# Minibinder design against a Curtobacterium acyl carrier protein

The target was the acyl carrier protein of an unclassified Curtobacterium.

Target sequence: MENENVPDRERVIAAITDALEETLGAPQENITEDTSLFNEIGLDSTGVFDVLMGVEASLGVEIDSEDLEMKDFSSIGTLADFLQKETEE

Starting binder: PLSLKERLKIKMIKIERNFMKQLIDAIEKALENPGDEELLEEVMQQIRILANGFPKFIKFLKSPD

All structures and binding effects described here are model predictions, and experiments might show something different.

Round 1. I49R+G53T sent computed binding sharply down, and the complex could no longer be modelled with confidence. In the binder's second helix, I49 had rested against target F38, D44, S45 and M70, while the G53 backbone hydrogen-bonded to target T46. A long, charged arginine probably suited that partly greasy site poorly, and threonine may have crowded the close backbone approach.

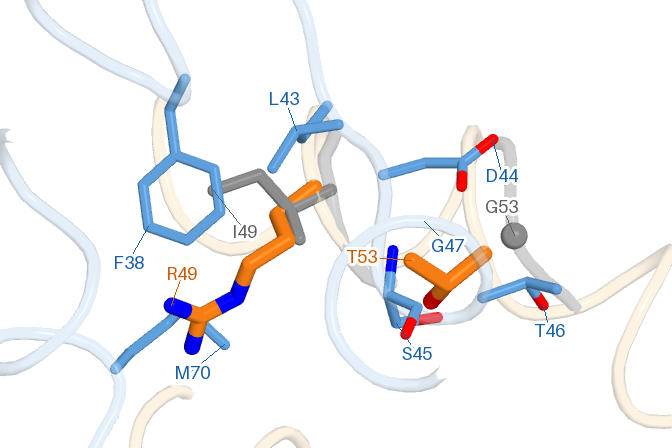
I49R+G53T laid onto the earlier pose near target F38, D44, S45, T46 and M70, with old side chains gray, new ones orange and target residues blue. These views use one predicted model apiece and draw its polar contacts as dashes; only those that persist from model to model count as bonds in the text.

Round 2. E16Y+Q22E+G53S was predicted to be strongly deleterious, leaving no reliable binding mode. On the first helix, binder E16 had hydrogen-bonded to target S45, and binder Q22 to the backbone of target L68 and M70. Glutamate lacks glutamine's hydrogen-bond donor and would have faced an acidic loop, though the other two replacements could equally have been responsible.

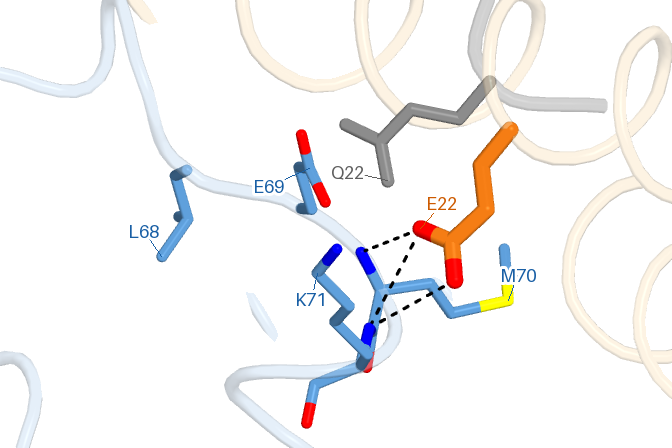
Q22E with target L68, E69, M70 and K71.

Round 3. With E16M alone, the modelled interaction got weaker. Methionine gave up the hydrogen bond to target S45 and only grazed that residue, and new backbone hydrogen bonds from binder I49 and L50 to the same serine did not compensate. S45 lies at the start of a target helix, where a carboxylate is often well accommodated, which may explain the preference for glutamate.

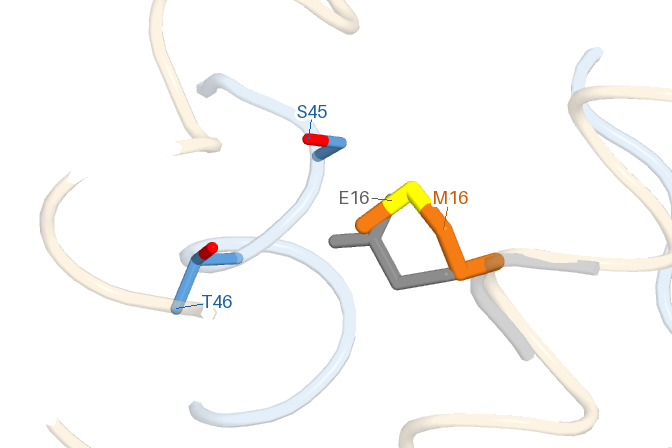
E16M beside target S45 and T46.

Round 4. E16H+F19W+N52K underperformed the parent sequence in silico. Histidine kept a hydrogen bond to target S45, and lysine lay against target D44 as asparagine had. Tryptophan retained F19's contacts with target S45, V48 and M70 but traded E69 for F38, and binder R17 gained a salt bridge to target E66. With so much preserved, the contacts offered no clear explanation.

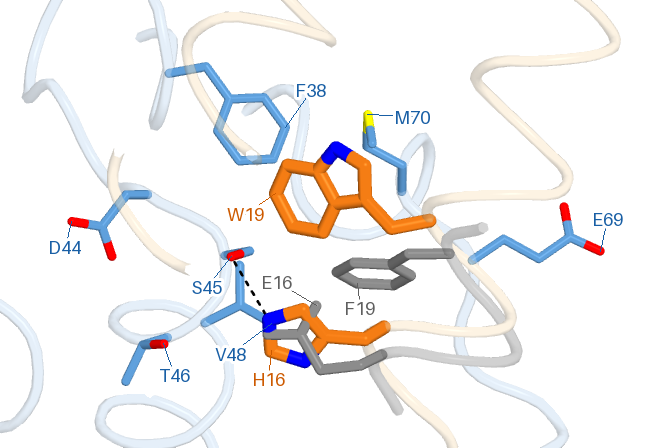
F19W and E16H among target F38, S45, V48, E69 and M70.

Round 5. L8F+L50Q+F54Q was much less likely to bind, by the model. The new phenylalanine on the first helix met target M53 instead of F49. On the second helix, Q50 still touched target M70, while Q54 lost F54's marginal contact with target S45. Putting polar amides in place of two hydrophobic side chains may have loosened the binder's core or its fit around M70, despite a new contact between binder F19 and target F73.

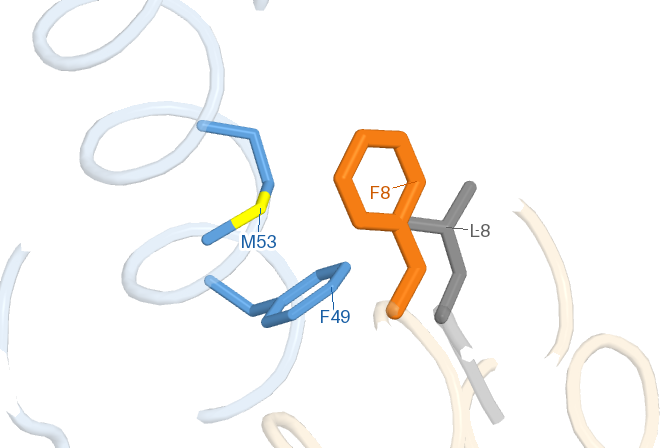
L8F with target F49 and M53.

Round 6. Computed binding fell steeply with F19R+Q46F+F57I, and no dependable complex emerged. Binder F19 had been nestled among target S45, V48, E69 and M70, binder Q46 had touched M70, and binder F57 had only brushed target T46. Placing a charge where the central aromatic ring had been was the likeliest cause, although it was not tested alone.

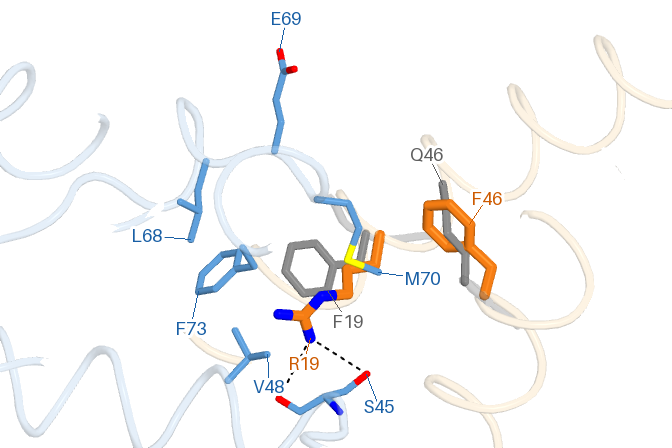
F19R and Q46F near target S45, V48, L68, E69, M70 and F73.

Round 7. K11N+F19D made the modelled interaction far weaker, with the binder's placement left uncertain. Binder K11 had lain along target M53, formed a salt bridge with E56 and hydrogen-bonded to the I63 backbone. Asparagine has neither that reach nor the charge, and aspartate at binder position 19 would have brought a negative charge to a hydrophobic patch on an already acidic protein.

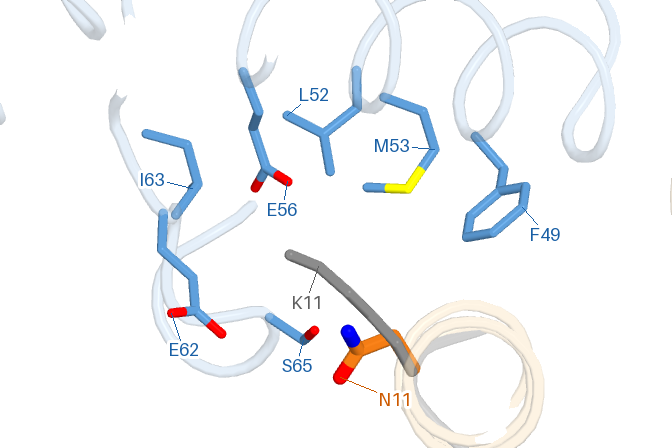
K11N laid onto the earlier pose, with target F49, M53, E56 and I63.

Round 8. I15L+I49V+D65N was predicted to be beneficial and became the parent sequence. Where binder I15 had touched only target L68, leucine also reached target F49 and L52, plausibly filling that hydrophobic surface better. V49 kept all of isoleucine's contacts, including the backbone hydrogen bond with target S45, and the terminal N65 stayed clear of the target. Binder K11 gained a backbone hydrogen bond to target S65 and binder Q45 reached target F38, while binder L8 left F49. No single replacement could be credited.

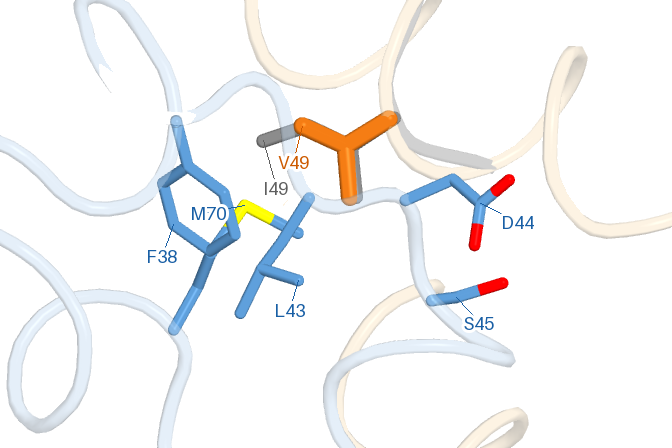
I49V against target F38, L43, D44, S45 and M70.

Round 9. L50A underperformed by a wide margin in silico. In this parent sequence, binder L50 made only glancing contact with target S45, as did alanine, and the one contact lost was binder K11's backbone hydrogen bond to target S65. That hardly accounted for the drop. Leucine may have been supporting the binder's own helices, which would also fit the result with glutamine in round 5.

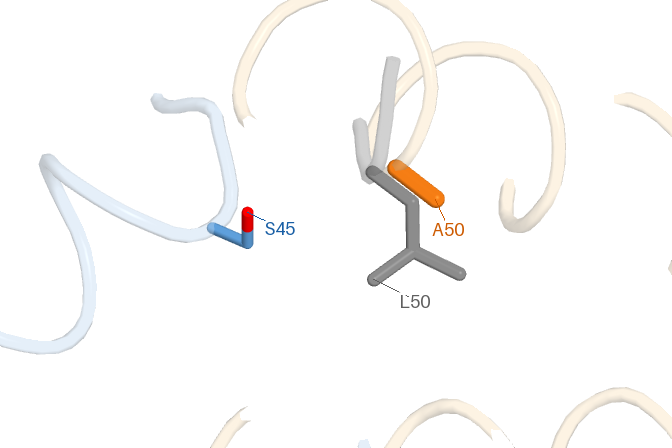
L50A near target S45.

Round 10. Computed binding went up with M12Q+N18S, and both replacements on the first helix were carried forward. Binder M12 had leaned on target T46 and F49; glutamine kept the F49 contact and hydrogen-bonded to T46, a reasonable match for a site with both an aromatic ring and a hydroxyl. Binder N18 had bonded to the backbone of target S65 and E66, whereas the shorter serine bonded to that of L68. Binder L8 also met target M53, and binder F57 gained a backbone hydrogen bond to T46.

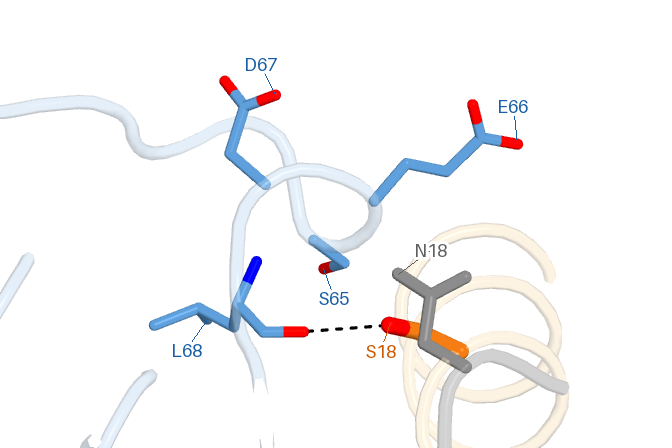
N18S beside the target loop of S65, E66, D67 and L68.

Round 11. Q12M+R17I+V49I was less likely to bind, by the model. Restoring methionine removed the hydrogen bond to target T46, I17 lost arginine's salt bridge to target E66, and I49 touched the same residues as valine. Binder L8, F19 and Q45 also drew away from target M53, F73 and F38, respectively. The result was consistent with a useful role for Q12 without isolating it.

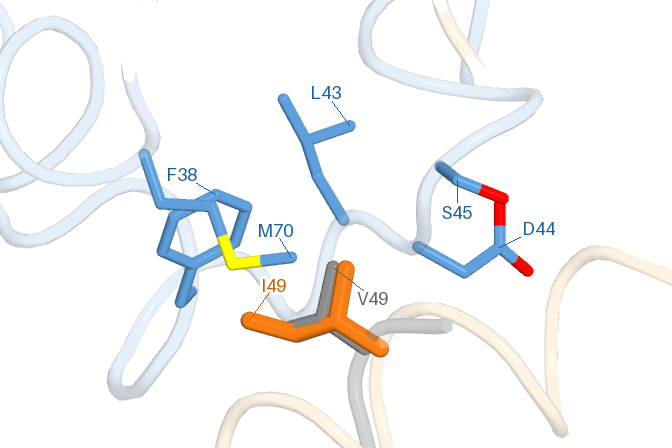
V49I with target F38, L43, D44, S45 and M70.

Round 12. R17K was predicted to be neutral, so the parent sequence stayed. Lysine did not maintain the salt bridge to target E66. Binder K11, K14 and F19 lost contacts with target I63, E66 and S45, respectively, while binder L8 regained target F49. The bridge was apparently dispensable, making its loss a less likely explanation for round 11.

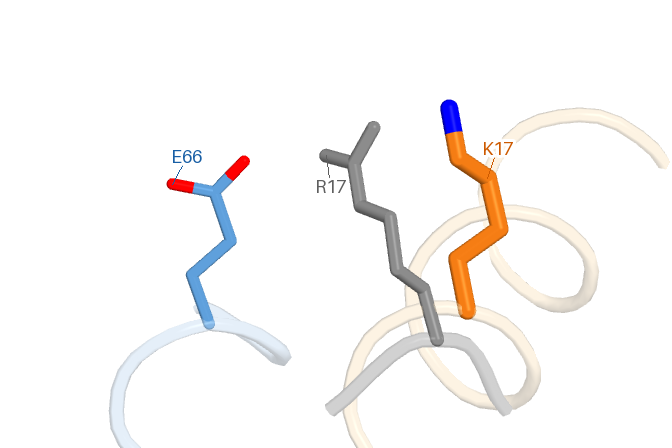
R17K near target E66.

Round 13. Q22Y+V49K+G53Y drove computed binding far down, and the model could not settle on a complex. Binder Q22 had contacted target E69 and M70, V49 had occupied the site between target F38 and M70, and G53 had approached target T46. As in round 1, a long cation at binder position 49 came with a side chain at 53, and either could have disrupted the seating of the second helix.

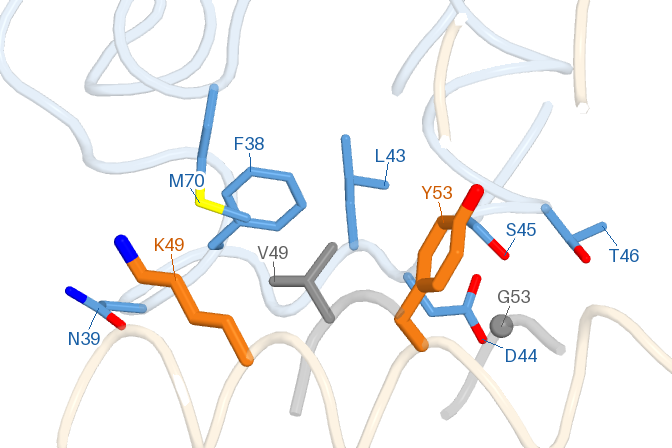
V49K and G53Y with target F38, D44, S45, T46 and M70.

Round 14. K56R left the modelled interaction about as strong as before and was not adopted. On the second helix, arginine preserved lysine's salt bridge to target D44 and its contact with T46, and added a bridge to target D50. Meanwhile, binder L8 lost target M53 and binder F57 lost its backbone hydrogen bond to T46. Either cation seemed to suit this acidic patch.

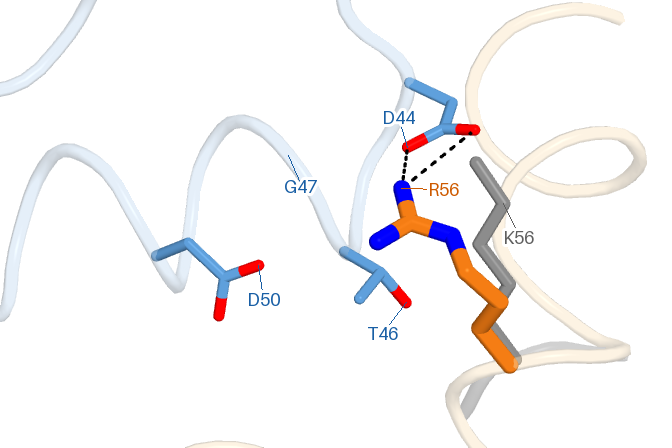
K56R with target D44, T46, G47 and D50.

Round 15. S63E performed on a par with the parent sequence in silico and was not retained. Neither side chain in the binder's C-terminal tail made lasting contact with the target, although binder L8 picked up target F49. The added negative charge was presumably too distant to matter.

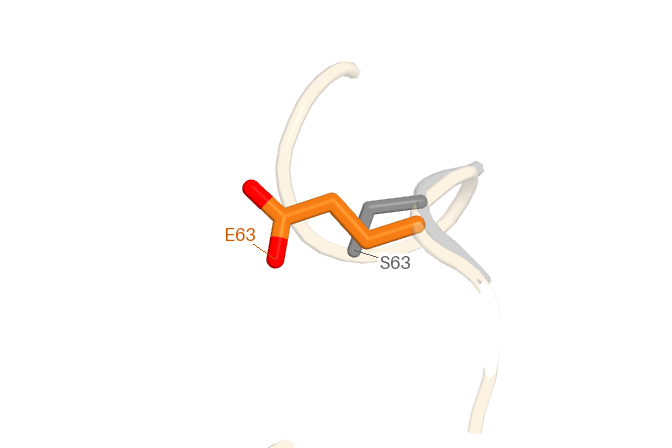
S63E, with no target residue close enough to be drawn.

Round 16. L8A+L31E+L40M was predicted to be neutral, and the parent sequence was kept. Alanine gave up leucine's contact with target M53 and only skimmed F49, while binder positions 31 and 40 were away from the interface before and after. Binder L15 gained target S65, and binder Q45 lost target F38. A large side chain at binder position 8 therefore appeared unnecessary.

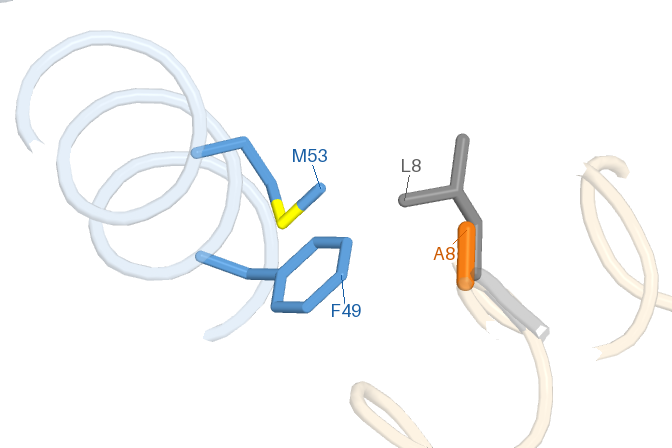
L8A near target F49 and M53.

Round 17. With Q22Y alone, the modelled interaction got stronger, and this variant became the parent sequence. Glutamine had touched target E69 and M70 and hydrogen-bonded to the M70 backbone. Tyrosine instead lay along target D67, L68 and E69 and hydrogen-bonded to D67, probably benefiting from a broad ring tipped with a donor. Binder F19 gained target L68, and binder K21 formed a salt bridge with D67 as the R17 bridge to target E66 disappeared. In hindsight, this pointed to the other two replacements in round 13.

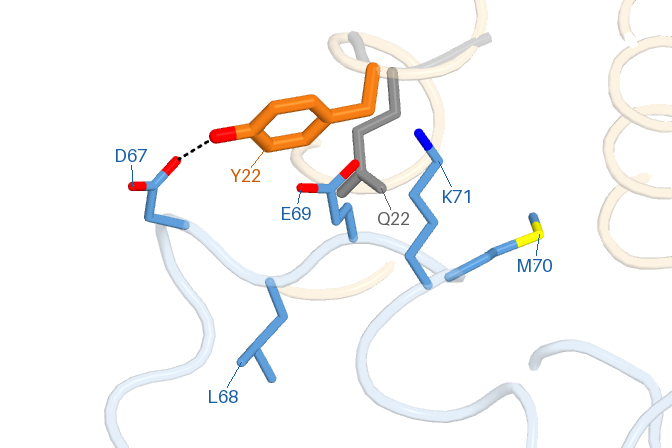
Q22Y alongside target D67, L68, E69, M70 and K71.

Round 18. Y22N+V49M brought computed binding down. Asparagine returned to target M70 and its backbone, abandoning tyrosine's contacts with D67 through E69. The bridge from binder K21 to D67 went too, as did the contacts of binder F19 with L68 and binder L50 with M70, though binder R17 regained target E66. Since methionine kept valine's contacts, losing the tyrosine seemed the likelier cause.

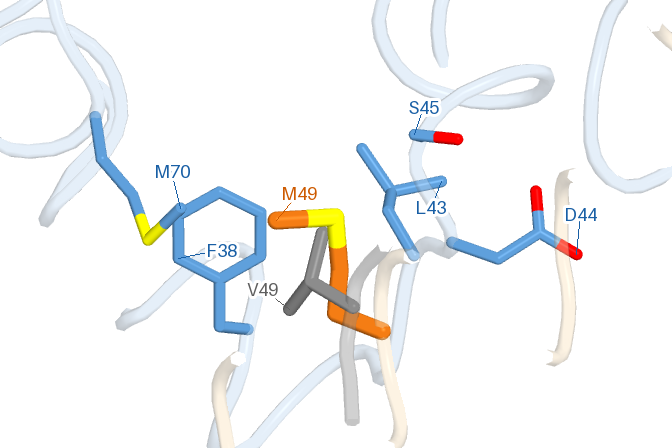
V49M with target F38, L43, D44, S45 and M70.

Round 19. V49I was about as likely to bind as the parent sequence, by the model, and was not adopted. Both side chains touched target F38, D44, S45 and M70, with the backbone hydrogen bond to S45 intact. Their equivalence here suggested that the changes in rounds 8 and 11 owed more to the accompanying replacements.

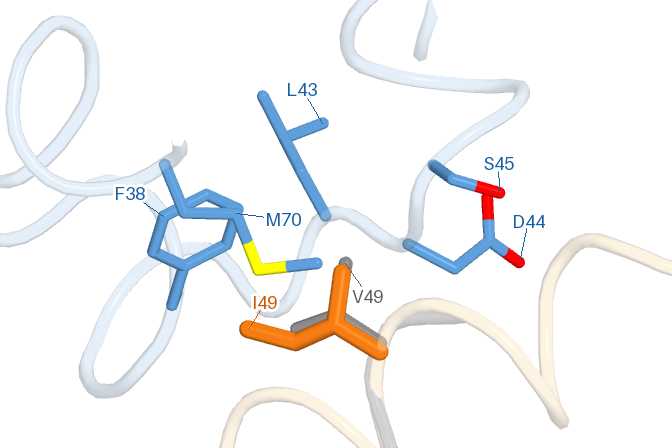
V49I against target F38, L43, D44, S45 and M70.

The best design came from round 17 and carried M12Q+I15L+N18S+Q22Y+I49V+D65N. It far outperformed the starting binder in silico, and its interface was predicted with confidence.

Final binder: PLSLKERLKIKQIKLERSFMKYLIDAIEKALENPGDEELLEEVMQQIRVLANGFPKFIKFLKSPN

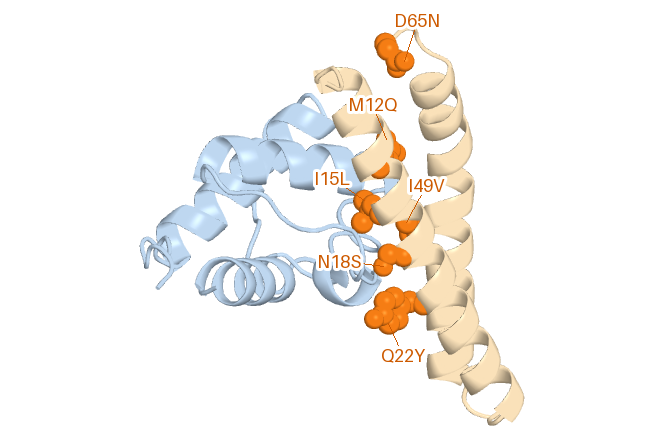
The whole final complex, with the target pale blue, the binder pale orange and the side chains that differ from the start as orange spheres.

For this target, the predictions favored a hydrophobic center with well-placed polar groups around it. On the binder's first helix, that meant leucine at 15 against target F49 and L68, and phenylalanine at 19 among target V48, L68, M70 and F73. On the second, it meant valine or isoleucine at 49 between target F38 and M70, leucine at 50, and glycine at 53 next to target T46.

Around that center, single replacements supported binder E16 for target S45 and binder Y22 for the target's D67 to E69 loop. Binder Q12 at target T46 and S18 at the target L68 backbone were favored as a pair. Positive charges at binder positions 11, 21 and 56 met target E56, D67 and D44, although an additional salt bridge did not necessarily improve predicted binding. Binder positions 8, 17, 31, 40 and 63 tolerated some change.

The predictions argued against shrinking binder L50 or making E16 nonpolar. They also disfavored a charge at binder position 19 or 49 and any side chain at 53, though that evidence came only from combined replacements.